# Shaping a nanobody against an archaeal nucleotidyl transferase domain

The target is a polymerase nucleotidyl transferase domain-containing protein from unclassified Candidatus Micrarchaeota, possibly just one domain of it.

Target sequence: MASKADLSIARKFKSELAKRIPLTKMILFGSRAHGKSGKESDFDFIIVSPKFKKMEWCDRSIRLYDCWKPLIPIDMLCYDPDEFEKYKKSLSTVKQAVEQGIVV

The site spans helices, loops and a little strand, mixing nonpolar side chains with lysines and arginines. Our binder is a 119-residue nanobody.

Starting design: EVQLVESGGGLVQPGGSLRLSCAASGFTGDDYLDSWVRQAPGKGLEWVSYISSGGGSINYADSVKGRFTISRDNSKNTLYLQMNSLRAEDTASYYCARYNLGSVDDDVWGQGTLVTVSS

Predicted complex (target, then binder):
């Protein structure tokens, strides 16, 4: 149960990302998704796009930080669609984000 | 030089169908992904569907799955979106976009075509 302010921030970020990549899914997870966050808590996102398929893990998020405008820390987990489908079954962080996060 | 041009939008009743076209010209290379993205009035961009250049990778947003079909005709360098069982919430400007795979470099977008679903 994320706050209205946090959801507005997430939707603005989604709109900026959609200009750069074919954004097939974005999930807000972690403390901001549960509404139990302090003002200094990170925003945690899963970002899914076929654009990541041929990119090394560490390169996927670098060019996307320009889309993040708030002065609040952000953590991005960037997967291609095949990886996302695989990892939502096998990685606890991704599985929990799918079950308990908010699709933006 | 490079260009994407959408067509086929218009006014349609709920439950109706439309086929959008996106003609591509001036592109080189064969490792790309074409997608449809839409923007409802006053809303942000929403990805609708994509298809890879070889046609082997196709995907849809949950909101359109089962109702919309993306396809392409490589001999005509044209991307299509067949939209069936249209609903009021499908009202939007529909854009086609071409992306190079493996990079977040600049994409190419069309101008958009307006689809209005209304009684």
């Amino acid at each position: 149960m994320a706050s209205k302010a946090d959801l507005s921030i997430a939707r603005k970020f989604k709109s900026e990302l959609a200009k750069r990549i074919p954004l097939t899914k974005m999930i807000l997870f972690g403390s901001r998704a549960h509404g139990k966050s302090g003002k200094e808590s990170d925003f945690d996102f899963i970002i899914v796009s076929p654009k990541f398929k041929k990119m090394e893990w560490c390169d996927r998020s670098i060019r996307l930080y320009d889309c993040w405008k708030p002065l609040i820390p952000i953590d991005m987990l960037c997967y291609d669609p095949d990886e996302f489908e695989k990892y939502k079954k096998s990685l606890s962080t991704v599985k929990q984000a799918v079950e308990q996060g908010i699709v933006v | 030089e490079v260009q994407l041009v959408e067509s086929g939008g218009g006014l349609v009743q709920p439950g109706g169908s439309l086929r959008l076209s996106c003609a591509a010209s001036g592109f080189t290379g064969d490792d790309y992904l074409d997608s449809w993205v839409r923007q409802a009035p006053g809303k942000g961009l929403e990805w609708v569907s994509y298809i890879s250049s070889g046609g082997g990778s196709i995907n849809y947003a949950d909101s359109v799955k089962g109702r919309f079909t993306i396809s392409r005709d490589n001999s005509k360098n044209t991307l299509y979106l067949q939209m069936n069982s249209l609903r009021a919430e499908d009202t939007a400007s529909y854009y086609c976009a071409r992306y190079n795979l493996g990079s977040v470099d600049d994409d190419v977008w069309g101008q958009g075509t307006l689809v209005t679903v209304s009684s």

Numbering runs sequentially along each chain, without an antibody scheme. The binder's framework meets target Ala18, Lys19 and Pro22 through Thr24, while its recognition loops, the CDRs, also reach target Ile21, Pro50, Lys51, Lys54, Met55 and Arg63.

All structures and binding effects here are computed, not measured. Each candidate is compared with the incumbent, the best design so far, and every swap is in the binder.

## V104F

Q: Binder Val104, in CDR3, rests against target Ile21, Met55 and Arg63. V104F would impair recognition. True?

A: Not true; predicted recognition improves. Phe104 contacts target Lys51, Met55, Arg63 and Leu64, probably filling space that valine leaves empty. This candidate becomes the incumbent.

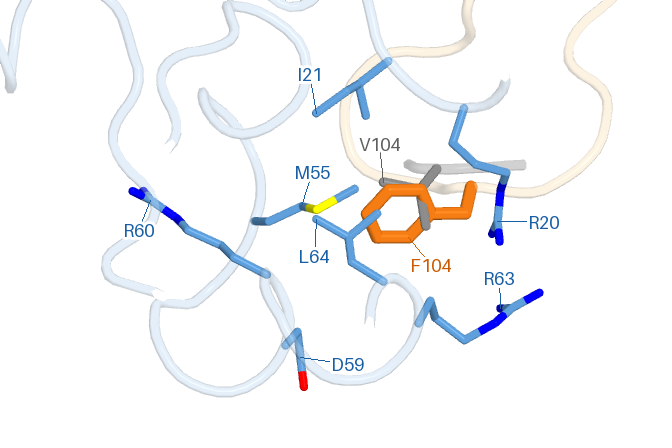
V104F, with the old side chain gray, the new one orange, and target residues including Met55, Arg63 and Leu64 blue. Here and below, any dashes link polar atoms that lie close in one sampled model; the text follows the consensus of the predictions, so the two can differ.

## Y99F

Q: CDR3's Tyr99 touches target Arg20, Ile21, Pro22 and Lys51. Would the Y99F variant lose grip?

A: No, its modelled grip stays about the same. Phe99 keeps all but the Lys51 contact, suggesting the hydroxyl is dispensable. The incumbent stays.

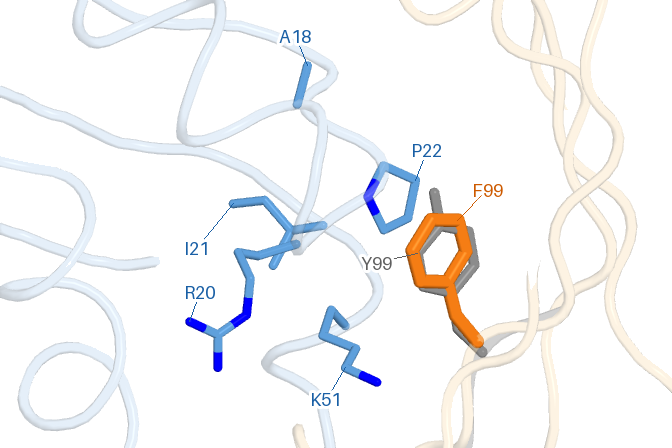
Y99F beside target Arg20, Ile21, Pro22 and Lys51.

## N100V

Q: CDR3's Asn100 makes a backbone hydrogen bond to target Lys51. How's binding affected by N100V?

A: It isn't, really, in the prediction. Valine keeps the bond, which needs no particular side chain. We keep Asn100.

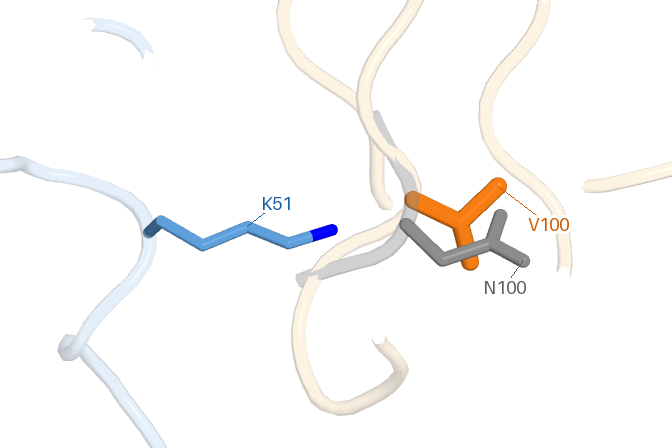
N100V beside target Lys51.

## Y50I

Q: CDR2's Tyr50 lies against target Thr24 and Pro50. Evaluate Y50I: better binder, worse binder, or equivalent?

A: A far worse predicted binder, with no reliable placement on the target. Branched isoleucine may be unable to replace a flat ring against proline. Tyr50 stays.

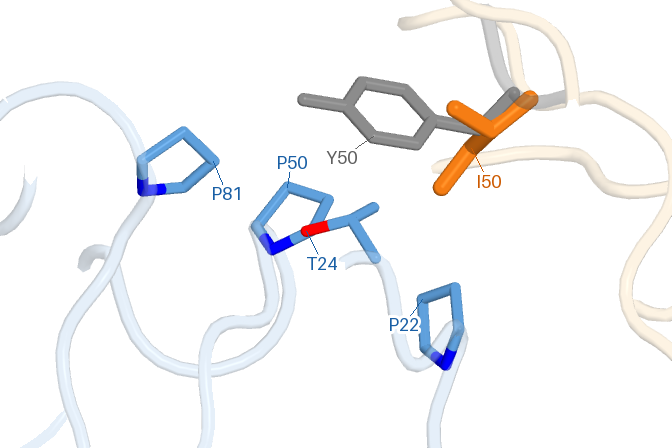
Y50I near target Thr24 and Pro50.

## S57D and Y99F

Q: CDR2's Ser57 has no steady contact, while binder Tyr99 touches target Arg20, Ile21, Pro22 and Lys51. S57D with Y99F would impair recognition. True?

A: Not true; computed recognition improves. Asp57 forms a salt bridge with target Lys53, and Phe99 again loses only Lys51. Since Y99F alone changes little, the new charge pair probably supplies the gain. Both swaps carry forward.

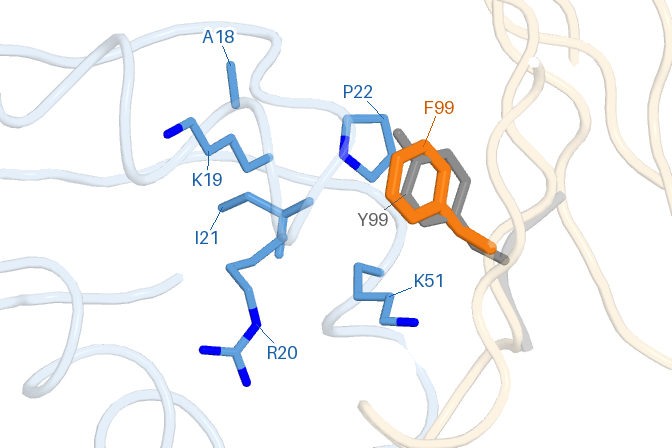
Y99F with target Arg20, Ile21, Pro22 and Lys51.

## F104W

Q: Binder Phe104 now touches target Ile21, Lys51, Met55, Arg63 and Leu64. Would F104W loosen the grip?

A: No, the predicted grip tightens. Trp104 keeps those partners, adds target Phe52 and Arg60, and hydrogen-bonds to the backbone of target Asp59. Its larger ring and NH donor seem to suit this pocket. Binder Phe99 trades target Arg20 for Lys51, and two framework contacts disappear. Trp104 joins the incumbent.

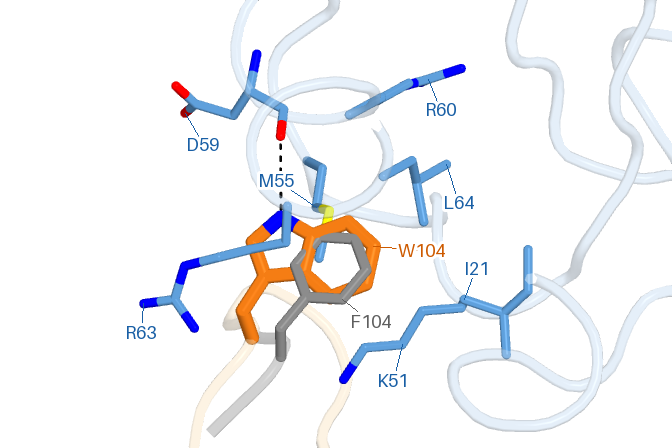
F104W among target Ile21, Met55, Asp59, Arg60 and Leu64.

## N100D

Q: Binder Asn100 bonds through its backbone to target Lys51. How's binding affected by N100D?

A: Negatively, by prediction. The bond survives, so the contacts don't explain the loss. A nearby lysine evidently doesn't guarantee that an acid helps. Asn100 remains.

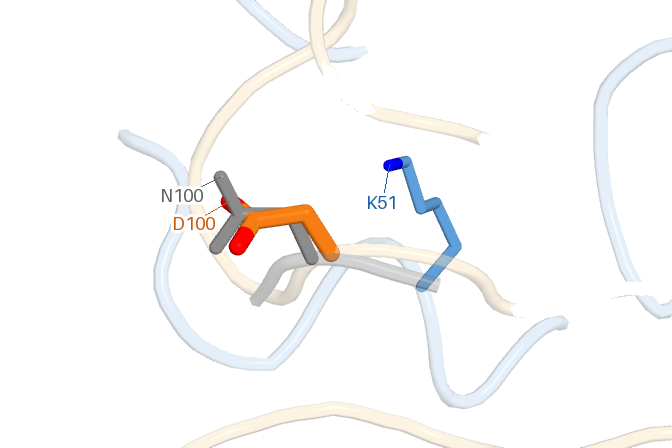
N100D beside target Lys51.

## L101D

Q: CDR3's Leu101 only grazes target Pro50, Lys51 and Lys53. Is L101D a better binder, worse, or equivalent?

A: Worse, as modelled, despite a new salt bridge to target Lys54. Binder Asp31 already pairs with that lysine, so another acid may not repay the cost of shedding water. We retain leucine.

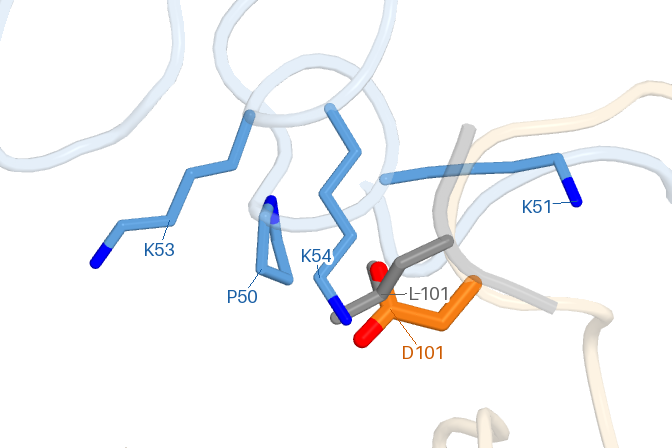
L101D near target Pro50, Lys51, Lys53 and Lys54.

## F99L

Q: Binder Phe99 sits against target Ile21, Pro22 and Lys51. F99L would impair recognition. True?

A: True, predicted recognition suffers. Leu99 loses Ile21, and binder Trp47 shifts its contacts from target Thr24 toward Ala18 and Ile21. The ring at 99 may help seat the framework, and it stays.

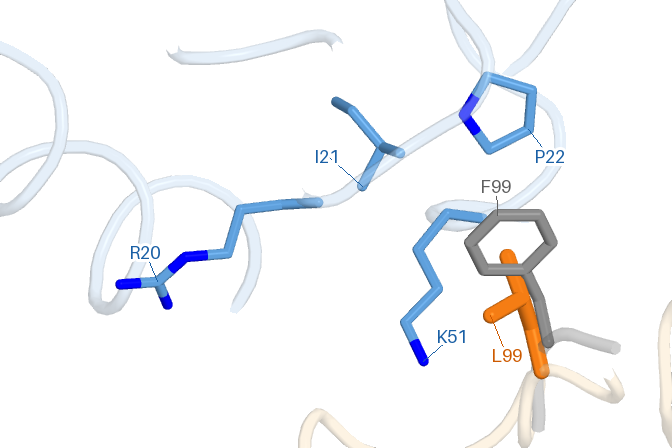
F99L beside target Ile21, Pro22 and Lys51.

## D31E

Q: CDR1's Asp31 touches target Lys54 and forms a salt bridge with it. Would the D31E variant lose grip?

A: No, its expected grip is about unchanged. Glutamate preserves both interactions, perhaps because flexible lysine accommodates the extra length. The incumbent stands.

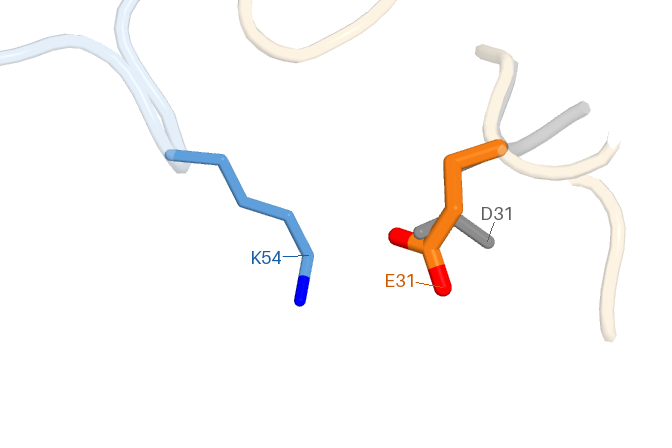
D31E beside target Lys54.

## W104Q

Q: Binder Trp104 fills the pocket that includes target Ile21, Phe52, Met55 and Leu64. How's binding affected by W104Q?

A: Very negatively, in the prediction. Glutamine merely brushes target Ile21, Lys51 and Arg63, and the bond to target Asp59 is gone. A smaller polar group apparently cannot replace the ring. Trp104 stays.

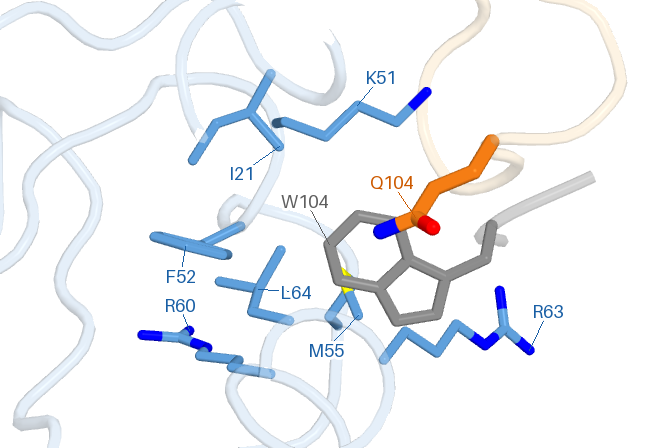
W104Q among target Ile21, Phe52, Met55 and Arg63.

## L101G

Q: Binder Leu101 lightly skims target Pro50, Lys51 and Lys53. Evaluate L101G: better, worse, or equivalent?

A: A far worse binder, as computed. Glycine makes no lasting contact, but losing such light touches hardly explains the drop. Added flexibility may unsettle CDR3. We keep Leu101.

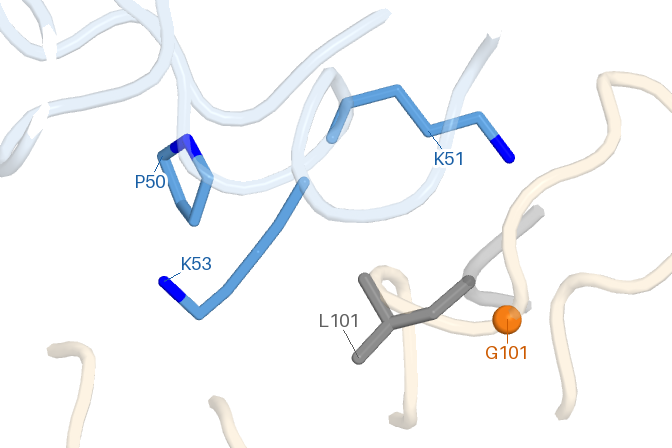
L101G near target Pro50, Lys51 and Lys53.

## F99I and G102Q

Q: Binder Phe99 contacts target Ile21, Pro22 and Lys51, while CDR3's Gly102 grazes target Lys53, Lys54 and Met55. F99I with G102Q would impair recognition. True?

A: True, modelled recognition declines. Ile99 loses Ile21, Gln102 finds no steady partner, and binder Trp104 loses target Phe52 and Asp59. The loop may sit differently, though neither swap can be singled out. Neither is kept.

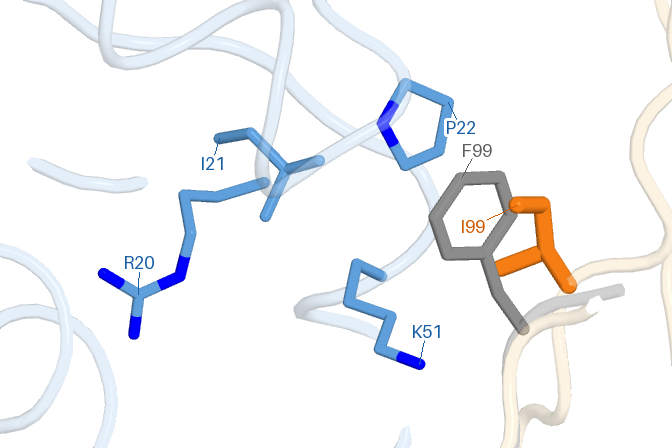
F99I beside target Ile21, Pro22 and Lys51.

## W104K

Q: Binder Trp104 occupies its pocket and bonds to target Asp59's backbone. Would the W104K variant lose grip?

A: Yes, its predicted grip loosens greatly. Lys104 engages only target Arg63, and binder Phe99 and Ser103 lose target Lys51. Lost packing and a positive charge among basic neighbours are plausible causes. The incumbent holds.

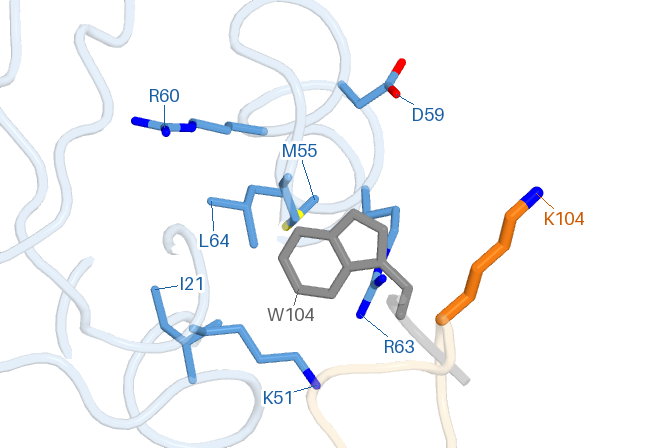
W104K among target Lys51, Asp59, Arg60 and Arg63.

## Y50K and N100W

Q: Binder Tyr50 leans on target Pro50, and binder Asn100's backbone bonds to target Lys51. How's binding affected by Y50K with N100W?

A: Very negatively, by prediction, and no trustworthy arrangement emerges. Losing tyrosine could suffice, given Y50I, but the two effects cannot be separated here. Both swaps are dropped.

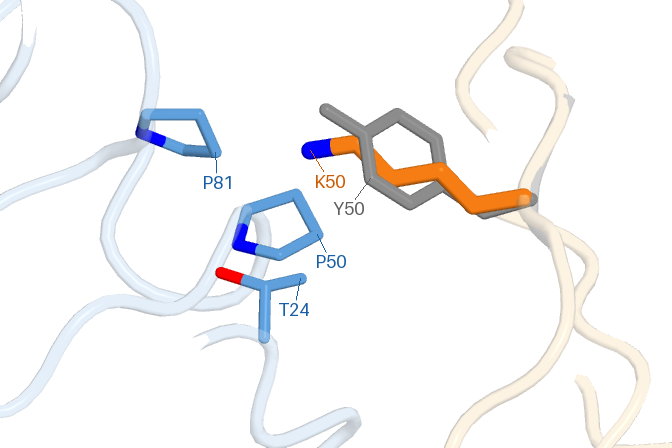
Y50K, laid onto the earlier design's pose, near target Thr24, Pro50 and Pro81.

## D105E

Q: CDR3's Asp105 forms a salt bridge with target Arg63. Evaluate D105E: better binder, worse binder, or equivalent?

A: About equivalent, as modelled. The bridge persists, suggesting that either acid can reach. Asp105 remains.

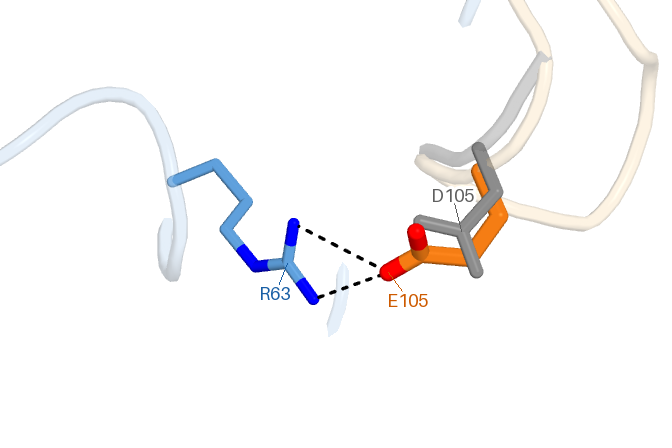
D105E beside target Arg63.

## D57Q

Q: Binder Asp57 pairs with target Lys53. D57Q would impair recognition. True?

A: True, expected recognition weakens. Neutral glutamine only brushes target Lys53 and Asp82, supporting the inference that the charge matters here. Asp57 stays.

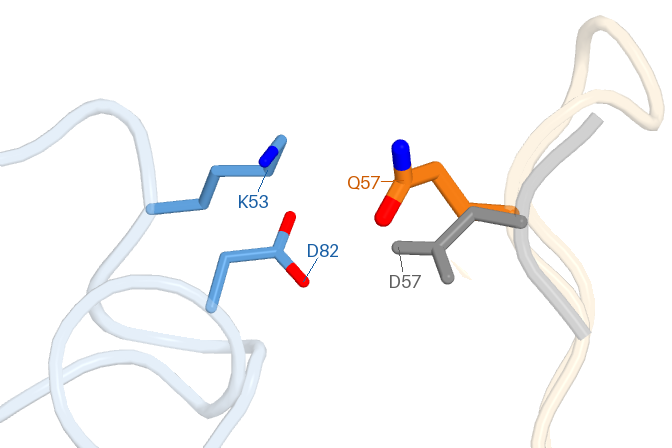
D57Q near target Lys53 and Asp82.

## Y50R

Q: Binder Tyr50 rests on target Pro50. Would the Y50R variant lose grip?

A: Yes, its computed grip loosens sharply, leaving its placement uncertain. Arginine probably sacrifices ring packing while bringing positive charge toward a basic surface. Tyr50 is retained.

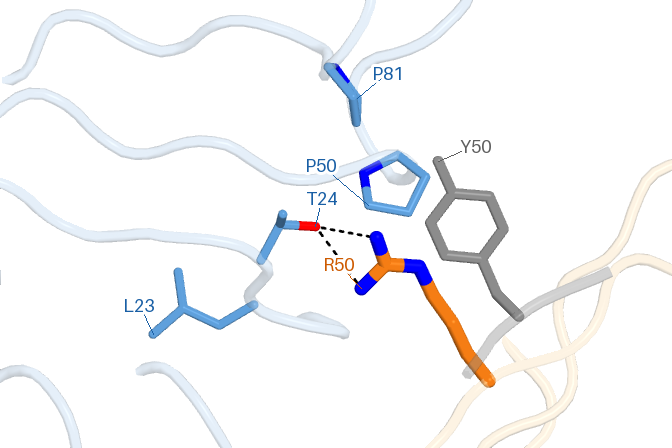
Y50R near target Thr24, Pro50 and Pro81.

## What this target wants

The best design overall carries S57D, Y99F and V104W, the last reached through phenylalanine. It is predicted to bind far better than the start, with moderate confidence in the modelled interface.

Final design: EVQLVESGGGLVQPGGSLRLSCAASGFTGDDYLDSWVRQAPGKGLEWVSYISSGGGDINYADSVKGRFTISRDNSKNTLYLQMNSLRAEDTASYYCARFNLGSWDDDVWGQGTLVTVSS

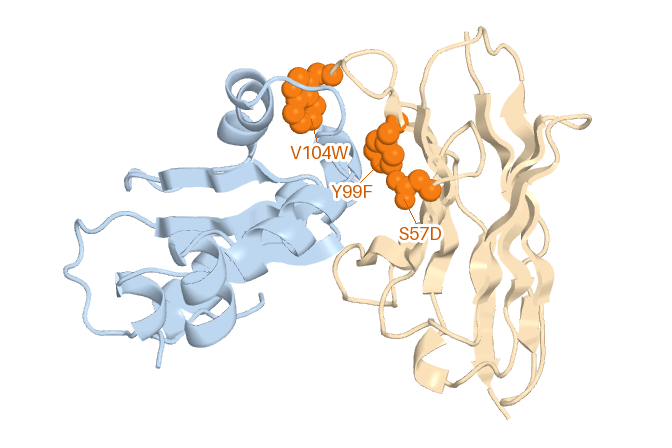
The final complex, with the target pale blue, the binder pale orange, and side chains that differ from the start as orange spheres.

The predictions favor three aromatic anchors on the binder: tryptophan at 104 in the pocket around target Phe52, Met55 and Leu64; tyrosine at 50 against target Pro50; and phenylalanine or tyrosine at 99 against target Ile21 and Pro22. Binder Leu33, Leu45 and Trp47 add packing, though they go untested.

Around these anchors, the predictions favor acids facing basic residues: binder Asp57 opposite target Lys53, and either aspartate or glutamate at binder 31 and 105, opposite target Lys54 and Arg63. Target Lys51 pairs with binder Asp107 and bonds to the backbone at binder 100 and 103.

They disfavor replacing the rings with aliphatic, polar or positive side chains, putting glycine in place of binder Leu101, and adding aspartate at binder 100 or 101. Even on this basic surface, an acid's predicted value depends on where it sits.